Q: What is the starting design, and how does it sit on its target?

A: It is a nanobody against a transthyretin/hydroxyisourate hydrolase domain-containing protein from Alphaproteobacteria.

Target: MAVVSSHTLNGVDGTHAGGIAVSLRNLNTGETLFDTAMDDGGRLVQDIAEDLIDPAAKYELVFGTGAYWQARDITRSGAQIMDEVVVRFAMPNAAARYHIPVILSPNSYSIWWSGE

Starting nanobody: QVQLVESGGGLVQAGGSLRLSCAASGRTSGIDVMGWFRQAPGKEREFVAAIILAIGDTYYADSVKGRFTISRDNAKNTVYLQMNSLKPEDTAVYYCAAKDLWSDDDDDDDDIYWGQGTQVTVSS

Predicted structure:
């Protein structure tokens, strides 16, 4: 069982960024492993059966961040051109935990893996 | 649990500088982000600055951008807030915050550890 988890944070006001659409796709097969939303606390935890994970495949975790900023009616410098934040990564251990948190700003983001 | 201890607050004239420190102790290995919030009399607590401990990326509220700098010393589990060009509207109690992104429950308020606060007063 692998675990894909995340936490989305608002880098403008320091709050949890809840309700953001989030999905995971296997790029080699086109299979969607989950398609859901961050909870009210901006958290995601998804257990994935080991037999659904190909250690040689590439995956994309996609956050639908544009709608989040649109709903907040924020002041920004420039046009909103980032409607999604996407991380492409591999899961070489089909039984590992992959925690990928994100801090979001209107025109930038930080995303990292904690390496446990 | 995590304990946060702030220091460095005080009284300063407008245009002056202060440096706040926040030392984290206890079970700190799960803390990904540390930062500062402030609360002025009669106002809600507001975000000031944050730093991602692992990678050093920083975030600032618009009201302090360019004047305040957050930094870290991971060996000491400490973050600092250098406050320059202080204004009377910066007067507030400043709270250190630490966010545990590894929380195992659904209770959002339990993810944030708070210090007791340090008073900053900027005289005109």
């Amino acid at each position: 069982m692998a675990v894909v988890s995340s936490h989305t944070l608002n880098g403008v006001d320091g709050t949890h960024a809840g309700g953001i659409a989030v999905s995971l796709r296997n790029l080699n097969t086109g299979e969607t492993l989950f398609d859901t939303a961050m909870d009210d606390g901006g958290r995601l935890v998804q257990d994935i059966a080991e037999d659904l994970i190909d250690p040689a495949a590439k995956y994309e975790l996609v956050f639908g961040t544009g709608a989040y900023w649109q709903a907040r009616d924020i002041t920004r410098s420039g046009a909103q051109i980032m409607d999604e934040v996407v991380v492409r990564f591999a899961m070489p251990n089909a039984a590992a935990r992959y925690h990928i948190p994100v801090i979001l700003s209107p025109n930038s983001y930080s995303i990292w893996w904690s390496g446990e | 649990q995590v304990q946060l201890v702030e220091s460095g607050g005080g009284l300063v004239q407008a245009g002056g500088s202060l440096r706040l420190s926040c030392a984290a102790s206890g079970r700190t290995s799960g803390i990904d982000v540390m930062g500062w919030f402030r609360q002025a009399p009669g106002k809600e607590r507001e975000f000031v600055a944050a730093i991602i401990l692992a990678i050093g990326d920083t975030y600032y509220a618009d009201s302090v951008k360019g004047r305040f700098t957050i930094s870290r010393d991971n060996a000491k589990n400490t973050v600092y807030l250098q406050m320059n060009s202080l204004k009377p509207e910066d007067t507030a109690v400043y709270y250190c915050a630490a966010k545990d992104l590894w929380s195992d429950d659904d209770d959002d308020d339990d993810d944030i550890y708070w210090g007791q606060g340090t008073q900053v007063t900027v005289s005109s």

Numbering runs sequentially along each chain, with no antibody scheme. All structures and outcomes here are predictions, untested by experiment.

The nanobody's CDR1 and CDR2 gather around target Trp112, with CDR2 also reaching Ile103 and Ser110. Framework Phe37 and Phe47 rest on the target loop around Gly14, while CDR3 covers target Leu9 and His99 and brings aspartates to Arg43. Each candidate is made from the template, the best design so far, and compared with it.

Q: What does Lys99Leu + Asp105Tyr do in CDR3?

A: Lys99 lies against target Leu9 and His16, near the like charge of Arg43, which Asp105 only grazes. The pair is predicted to improve binding and becomes the template. Leu99 keeps the Leu9 contact, and Tyr105 stays peripheral. Relief of charge repulsion may help, though neither change is isolated.

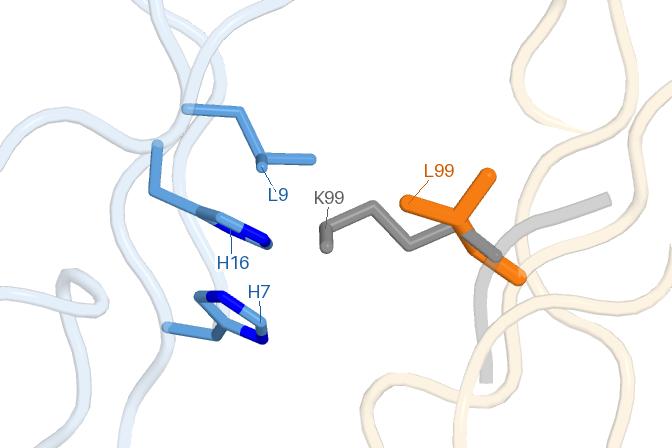
Lys99Leu near target His7, Leu9 and His16, with the old side chain gray, the new one orange and target residues blue. These views use one predicted model apiece and draw its polar contacts as dashes; the discussion ignores those that don't recur across predictions.

Q: What about Ile52Thr in CDR2?

A: Ile52 packs against target Ile103 and Trp112. Predicted affinity decreases sharply, and no reliable pose emerges. Threonine keeps the branched shape but is smaller and carries a hydroxyl, probably a poor match for these nonpolar neighbors.

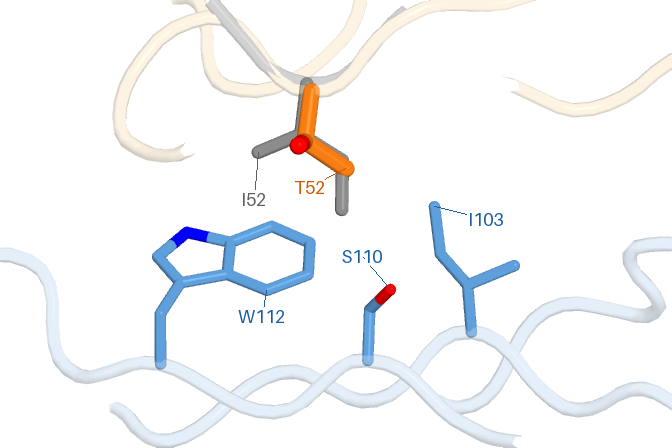
Ile52Thr beside target Ile103, Ser110 and Trp112.

Q: And Ile52Asp + Asp57Asn?

A: Besides replacing Ile52, this alters Asp57, which hydrogen-bonds to target Ser110. The candidate ranks far lower, with its placement uncertain. Burying a charge against nonpolar residues is a plausible cost, but Asn57 could contribute.

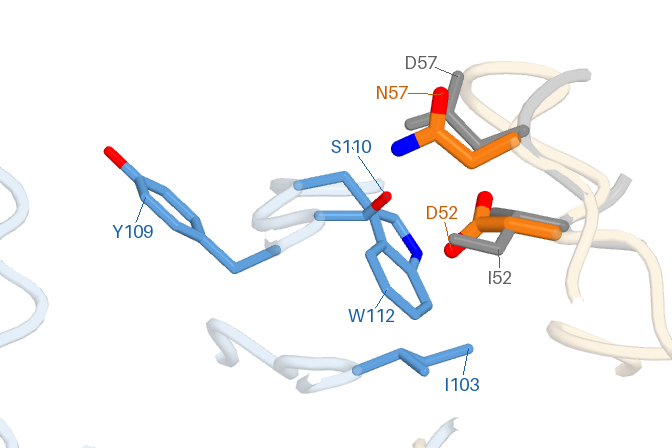
Ile52Asp + Asp57Asn laid onto the template's pose, near target Ile103, Tyr109, Ser110 and Trp112.

Q: How does Ile52Pro fare?

A: Proline takes over the spot against target Ile103 and Trp112. It is predicted to weaken binding greatly, leaving no dependable pose. Its ring restricts the backbone and may not fill the space as isoleucine does.

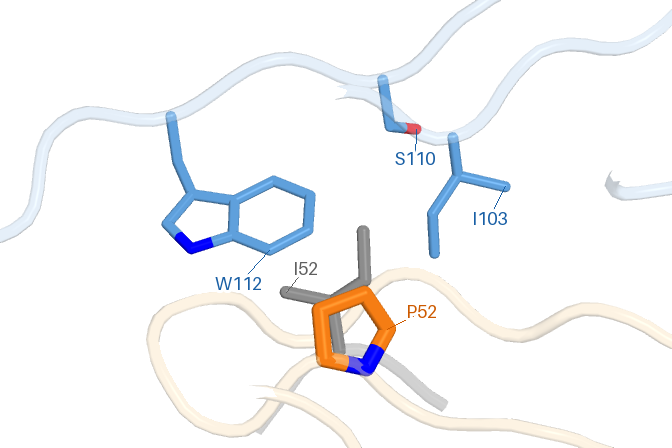
Ile52Pro with target Ile103, Ser110 and Trp112.

Q: What happens with Ile52Leu + Ile55Glu?

A: Both isoleucines lean on target Trp112. The candidate comes out far behind in the prediction, and its docking is unresolved. Leucine's different branching might fit badly, or glutamate might spoil the nonpolar cover on the tryptophan.

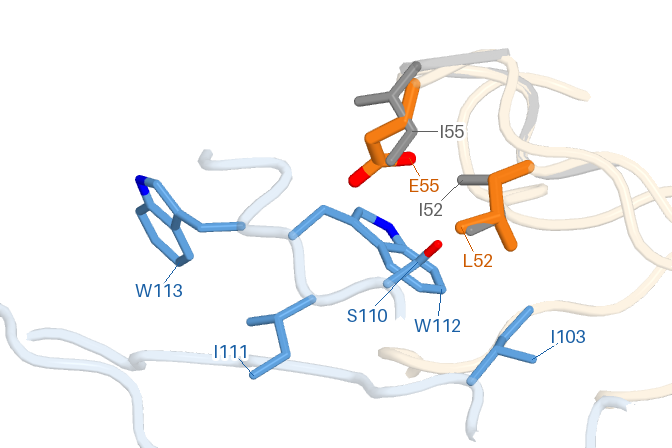
Ile52Leu + Ile55Glu laid onto the template's pose, near target Ile103, Trp112 and Trp113.

Q: What does Asp108Tyr do in CDR3?

A: Asp108 starts out salt-bridged to target Arg43 but has no consistent contact in this template. Predicted affinity is essentially unchanged, and the template stays. Tyr108 only brushes Arg43, so little seems gained or lost.

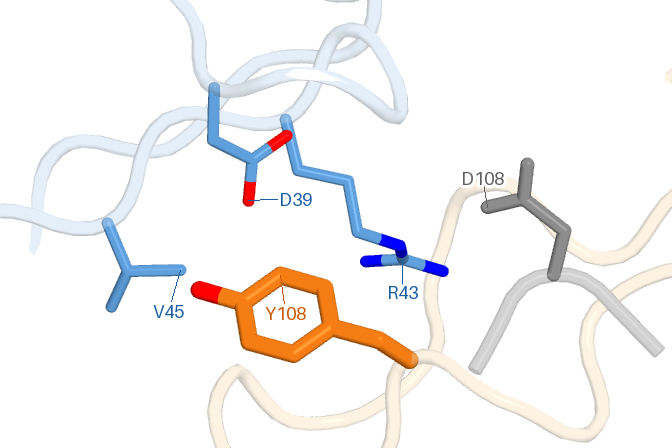
Asp108Tyr near target Asp39, Arg43 and Val45, with the old binder laid onto the new pose.

Q: And Asp32Glu in CDR1?

A: Asp32 only skims target Trp112 and Ser114 here. The change is predicted to strengthen binding and is carried forward. Glu32 hydrogen-bonds to Ser114, probably because its extra methylene gives the carboxylate enough reach. Nanobody Asp111 also gains a hydrogen bond to target His16.

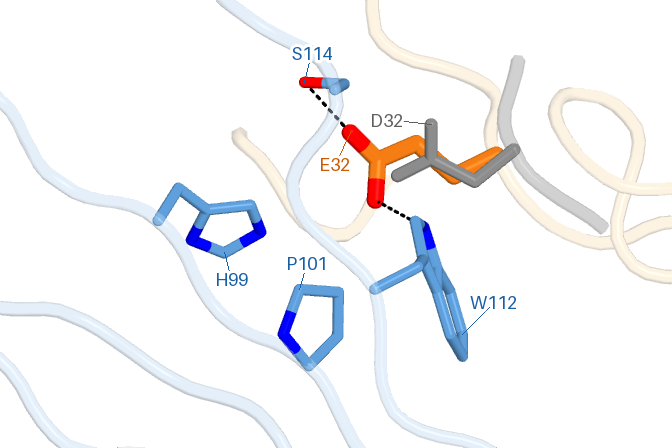
Asp32Glu among target His99, Pro101, Trp112 and Ser114.

Q: What comes of Leu99Lys + Asp104Asn?

A: Leu99 rests on target Leu9, and Asp104 forms a salt bridge with target Arg97. The candidate ranks much lower and has no trustworthy pose. It restores a positive charge near target Arg43 and removes Arg97's charged partner, and either could be costly.

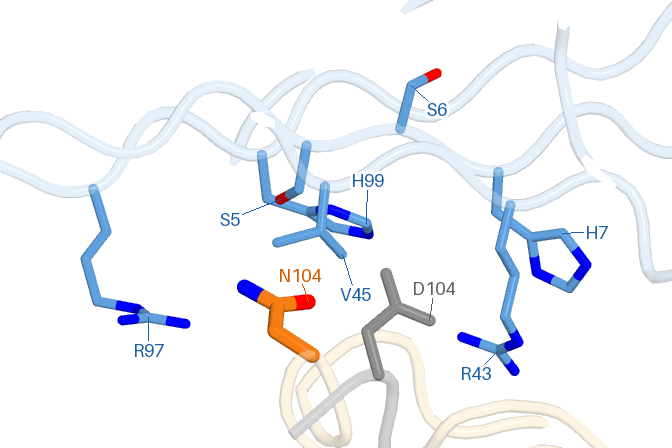
Asp104Asn near target His7, Arg43, Val45, Arg97 and His99.

Q: How about Ile52Val?

A: Ile52 still sits against target Ile103 and Trp112. The candidate ranks about level, so isoleucine stays. Val52 keeps both contacts. Valine is shaped like threonine but lacks the hydroxyl, suggesting that this site needs a nonpolar side chain, perhaps one branched close to the backbone.

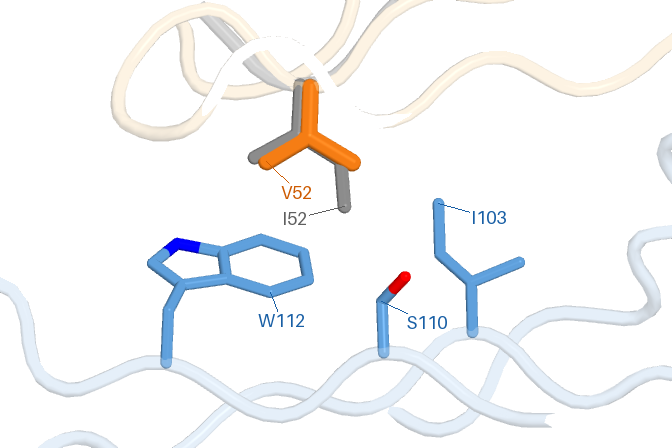
Ile52Val next to target Ile103, Ser110 and Trp112.

Q: What does Ala54Arg + Tyr59Asp do in CDR2?

A: Ala54 has no regular partner, whereas Tyr59 packs against target Gly11, Ile103 and Ser110 and hydrogen-bonds to the latter two. The pair is predicted to impair binding severely, with no clear pose. Losing the well-connected tyrosine is the likelier cause, though arginine is not tried alone.

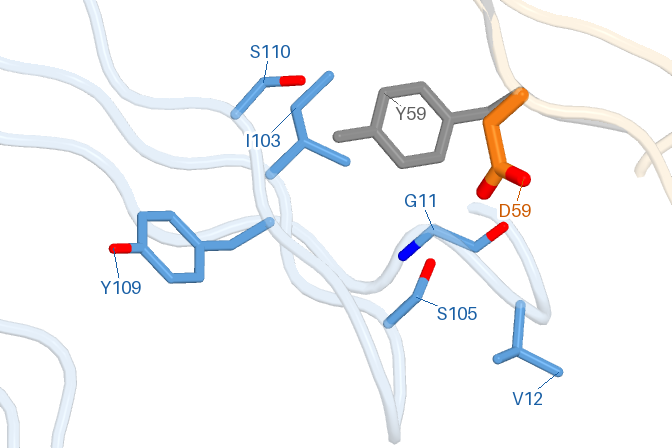
Tyr59Asp laid onto the template's pose, near target Gly11, Ile103 and Ser110.

Q: And Glu32Ala + Tyr105Ala?

A: Glu32 hydrogen-bonds to target Ser114, and Tyr105, in this comparison, lies against target Val45. Predicted affinity decreases steeply, and the pose becomes unreliable. Alanine is too short to reproduce either interaction, but the two losses cannot be separated.

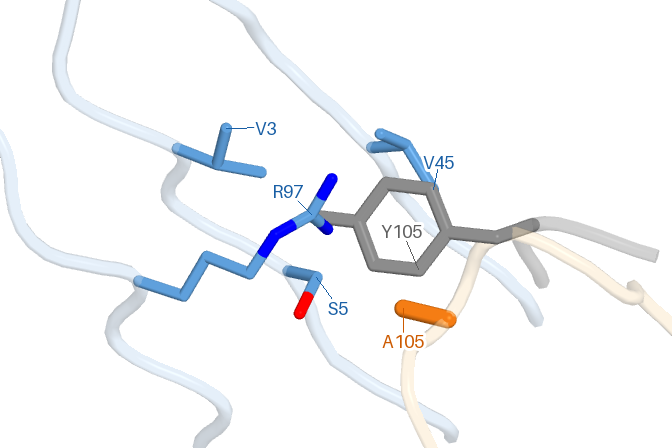
Tyr105Ala near target Val3, Ser5, Val45 and Arg97.

Q: What about Ala54Lys?

A: Ala54 makes no lasting contact with the target. The candidate comes out ahead in the prediction and becomes the template. Lys54 hydrogen-bonds to the backbone of target Trp113, its long side chain apparently bringing a donor to a carbonyl that alanine cannot engage.

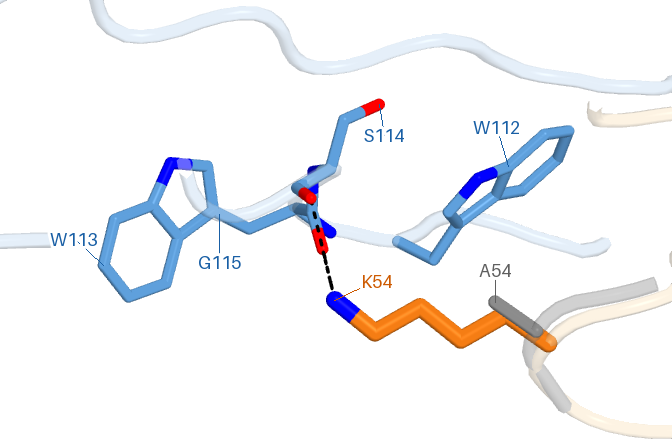
Ala54Lys beside target Trp112, Trp113, Ser114 and Gly115.

Q: How does Glu32Gln compare?

A: Glu32 now hydrogen-bonds to target Trp112 and Ser114. The change is predicted to weaken binding. Gln32 keeps the Trp112 bond but loses Ser114, although nanobody Tyr105 gains packing against target Arg97. With length preserved, the carboxylate appears to be the better acceptor here.

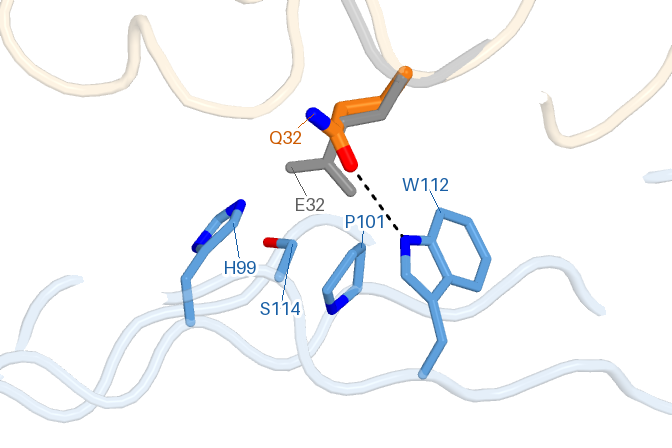
Glu32Gln among target His99, Pro101, Trp112 and Ser114.

Q: And Tyr105His?

A: Tyr105 makes only glancing contact with target Arg43 in this template. Predicted affinity holds steady, and tyrosine stays. His105 hydrogen-bonds to Arg43 through its backbone, which requires no particular side chain.

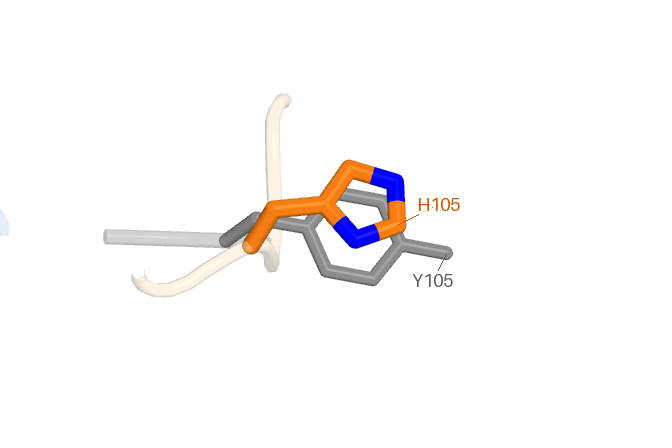
Tyr105His, with no target residue close enough to be drawn.

Q: What happens with Leu101Lys + Tyr105Glu?

A: Leu101 nestles among target His7, Leu9, Pro101 and Trp112, its backbone hydrogen-bonded to target His99, while Tyr105 grazes target Arg43. The candidate ranks about the same and is not kept. Lys101 instead packs against target His99 and hydrogen-bonds to Ser114 and, through its backbone, Arg43. Glu105 finds no steady partner.

Elsewhere, nanobody Glu32, Leu99 and Asp100 gain contacts, while Trp102 leaves target Ser114 and Asp104 loses its salt bridge to target Arg97. The loop seems to rearrange, with gains offsetting losses.

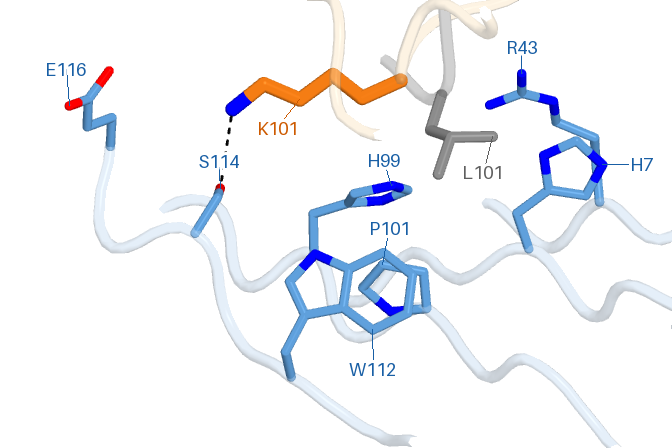
Leu101Lys near target His7, Arg43, His99, Pro101, Trp112 and Ser114.

Q: What does Leu99Tyr do?

A: Leu99 packs against target Leu9. Predicted affinity increases greatly, and the change is kept. Tyr99 retains that contact, extends to target Gly14 and hydrogen-bonds to its backbone. Nanobody Val33 also gains packing on target Leu9, and Asp110 a backbone hydrogen bond to target His16. Tyrosine probably suits the site by combining broad packing with a polar tip, without lysine's charge.

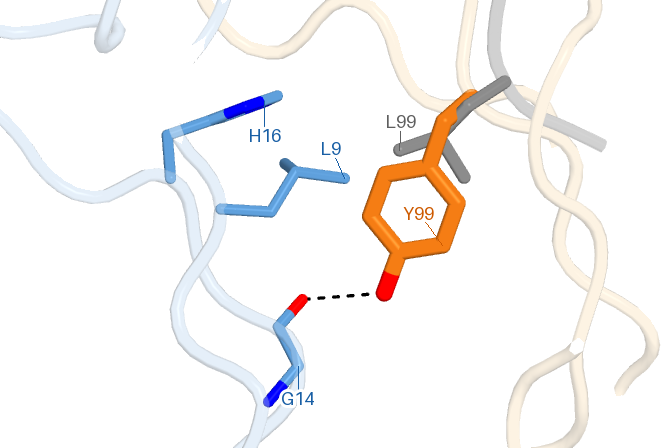
Leu99Tyr with target Leu9, Gly14 and His16.

Q: Which design is best overall?

A: The one carrying Asp32Glu + Ala54Lys + Lys99Tyr + Asp105Tyr. It ranks far higher than the start, with a confidently predicted interface.

Its sequence: QVQLVESGGGLVQAGGSLRLSCAASGRTSGIEVMGWFRQAPGKEREFVAAIILKIGDTYYADSVKGRFTISRDNAKNTVYLQMNSLKPEDTAVYYCAAYDLWSDYDDDDDDIYWGQGTQVTVSS

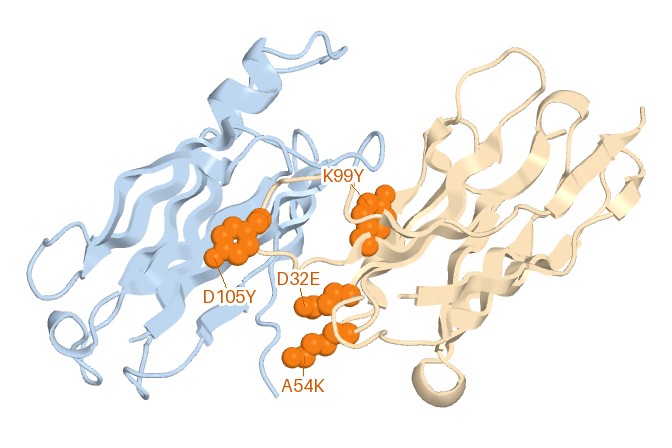
The whole final complex, with the target pale blue, the nanobody pale orange and side chains that differ from the start as orange spheres.

Q: What does this target want from a binder?

A: The predictions favor nonpolar cover over target Ile103 and Trp112, with isoleucine or valine at nanobody position 52, supported by Val33 and Ile55. Around that patch they favor side chains long enough to hydrogen-bond: Glu32 to target Trp112 and Ser114, and Lys54 to the backbone of target Trp113 and Gly115. Tyrosine is preferred at nanobody position 99, spanning target Leu9 and Gly14.

Nanobody Tyr59 and Asp57 against target Ser110, and Asp104 opposite target Arg97, look worth preserving, though they are only changed in pairs. Nanobody positions 105 and 108 appear more tolerant, and Leu101 can be exchanged in at least one combination. The predictions argue against threonine or proline at 52 and glutamine at 32 and, less directly, against acids at 52, 55 or 59 and lysine at 99.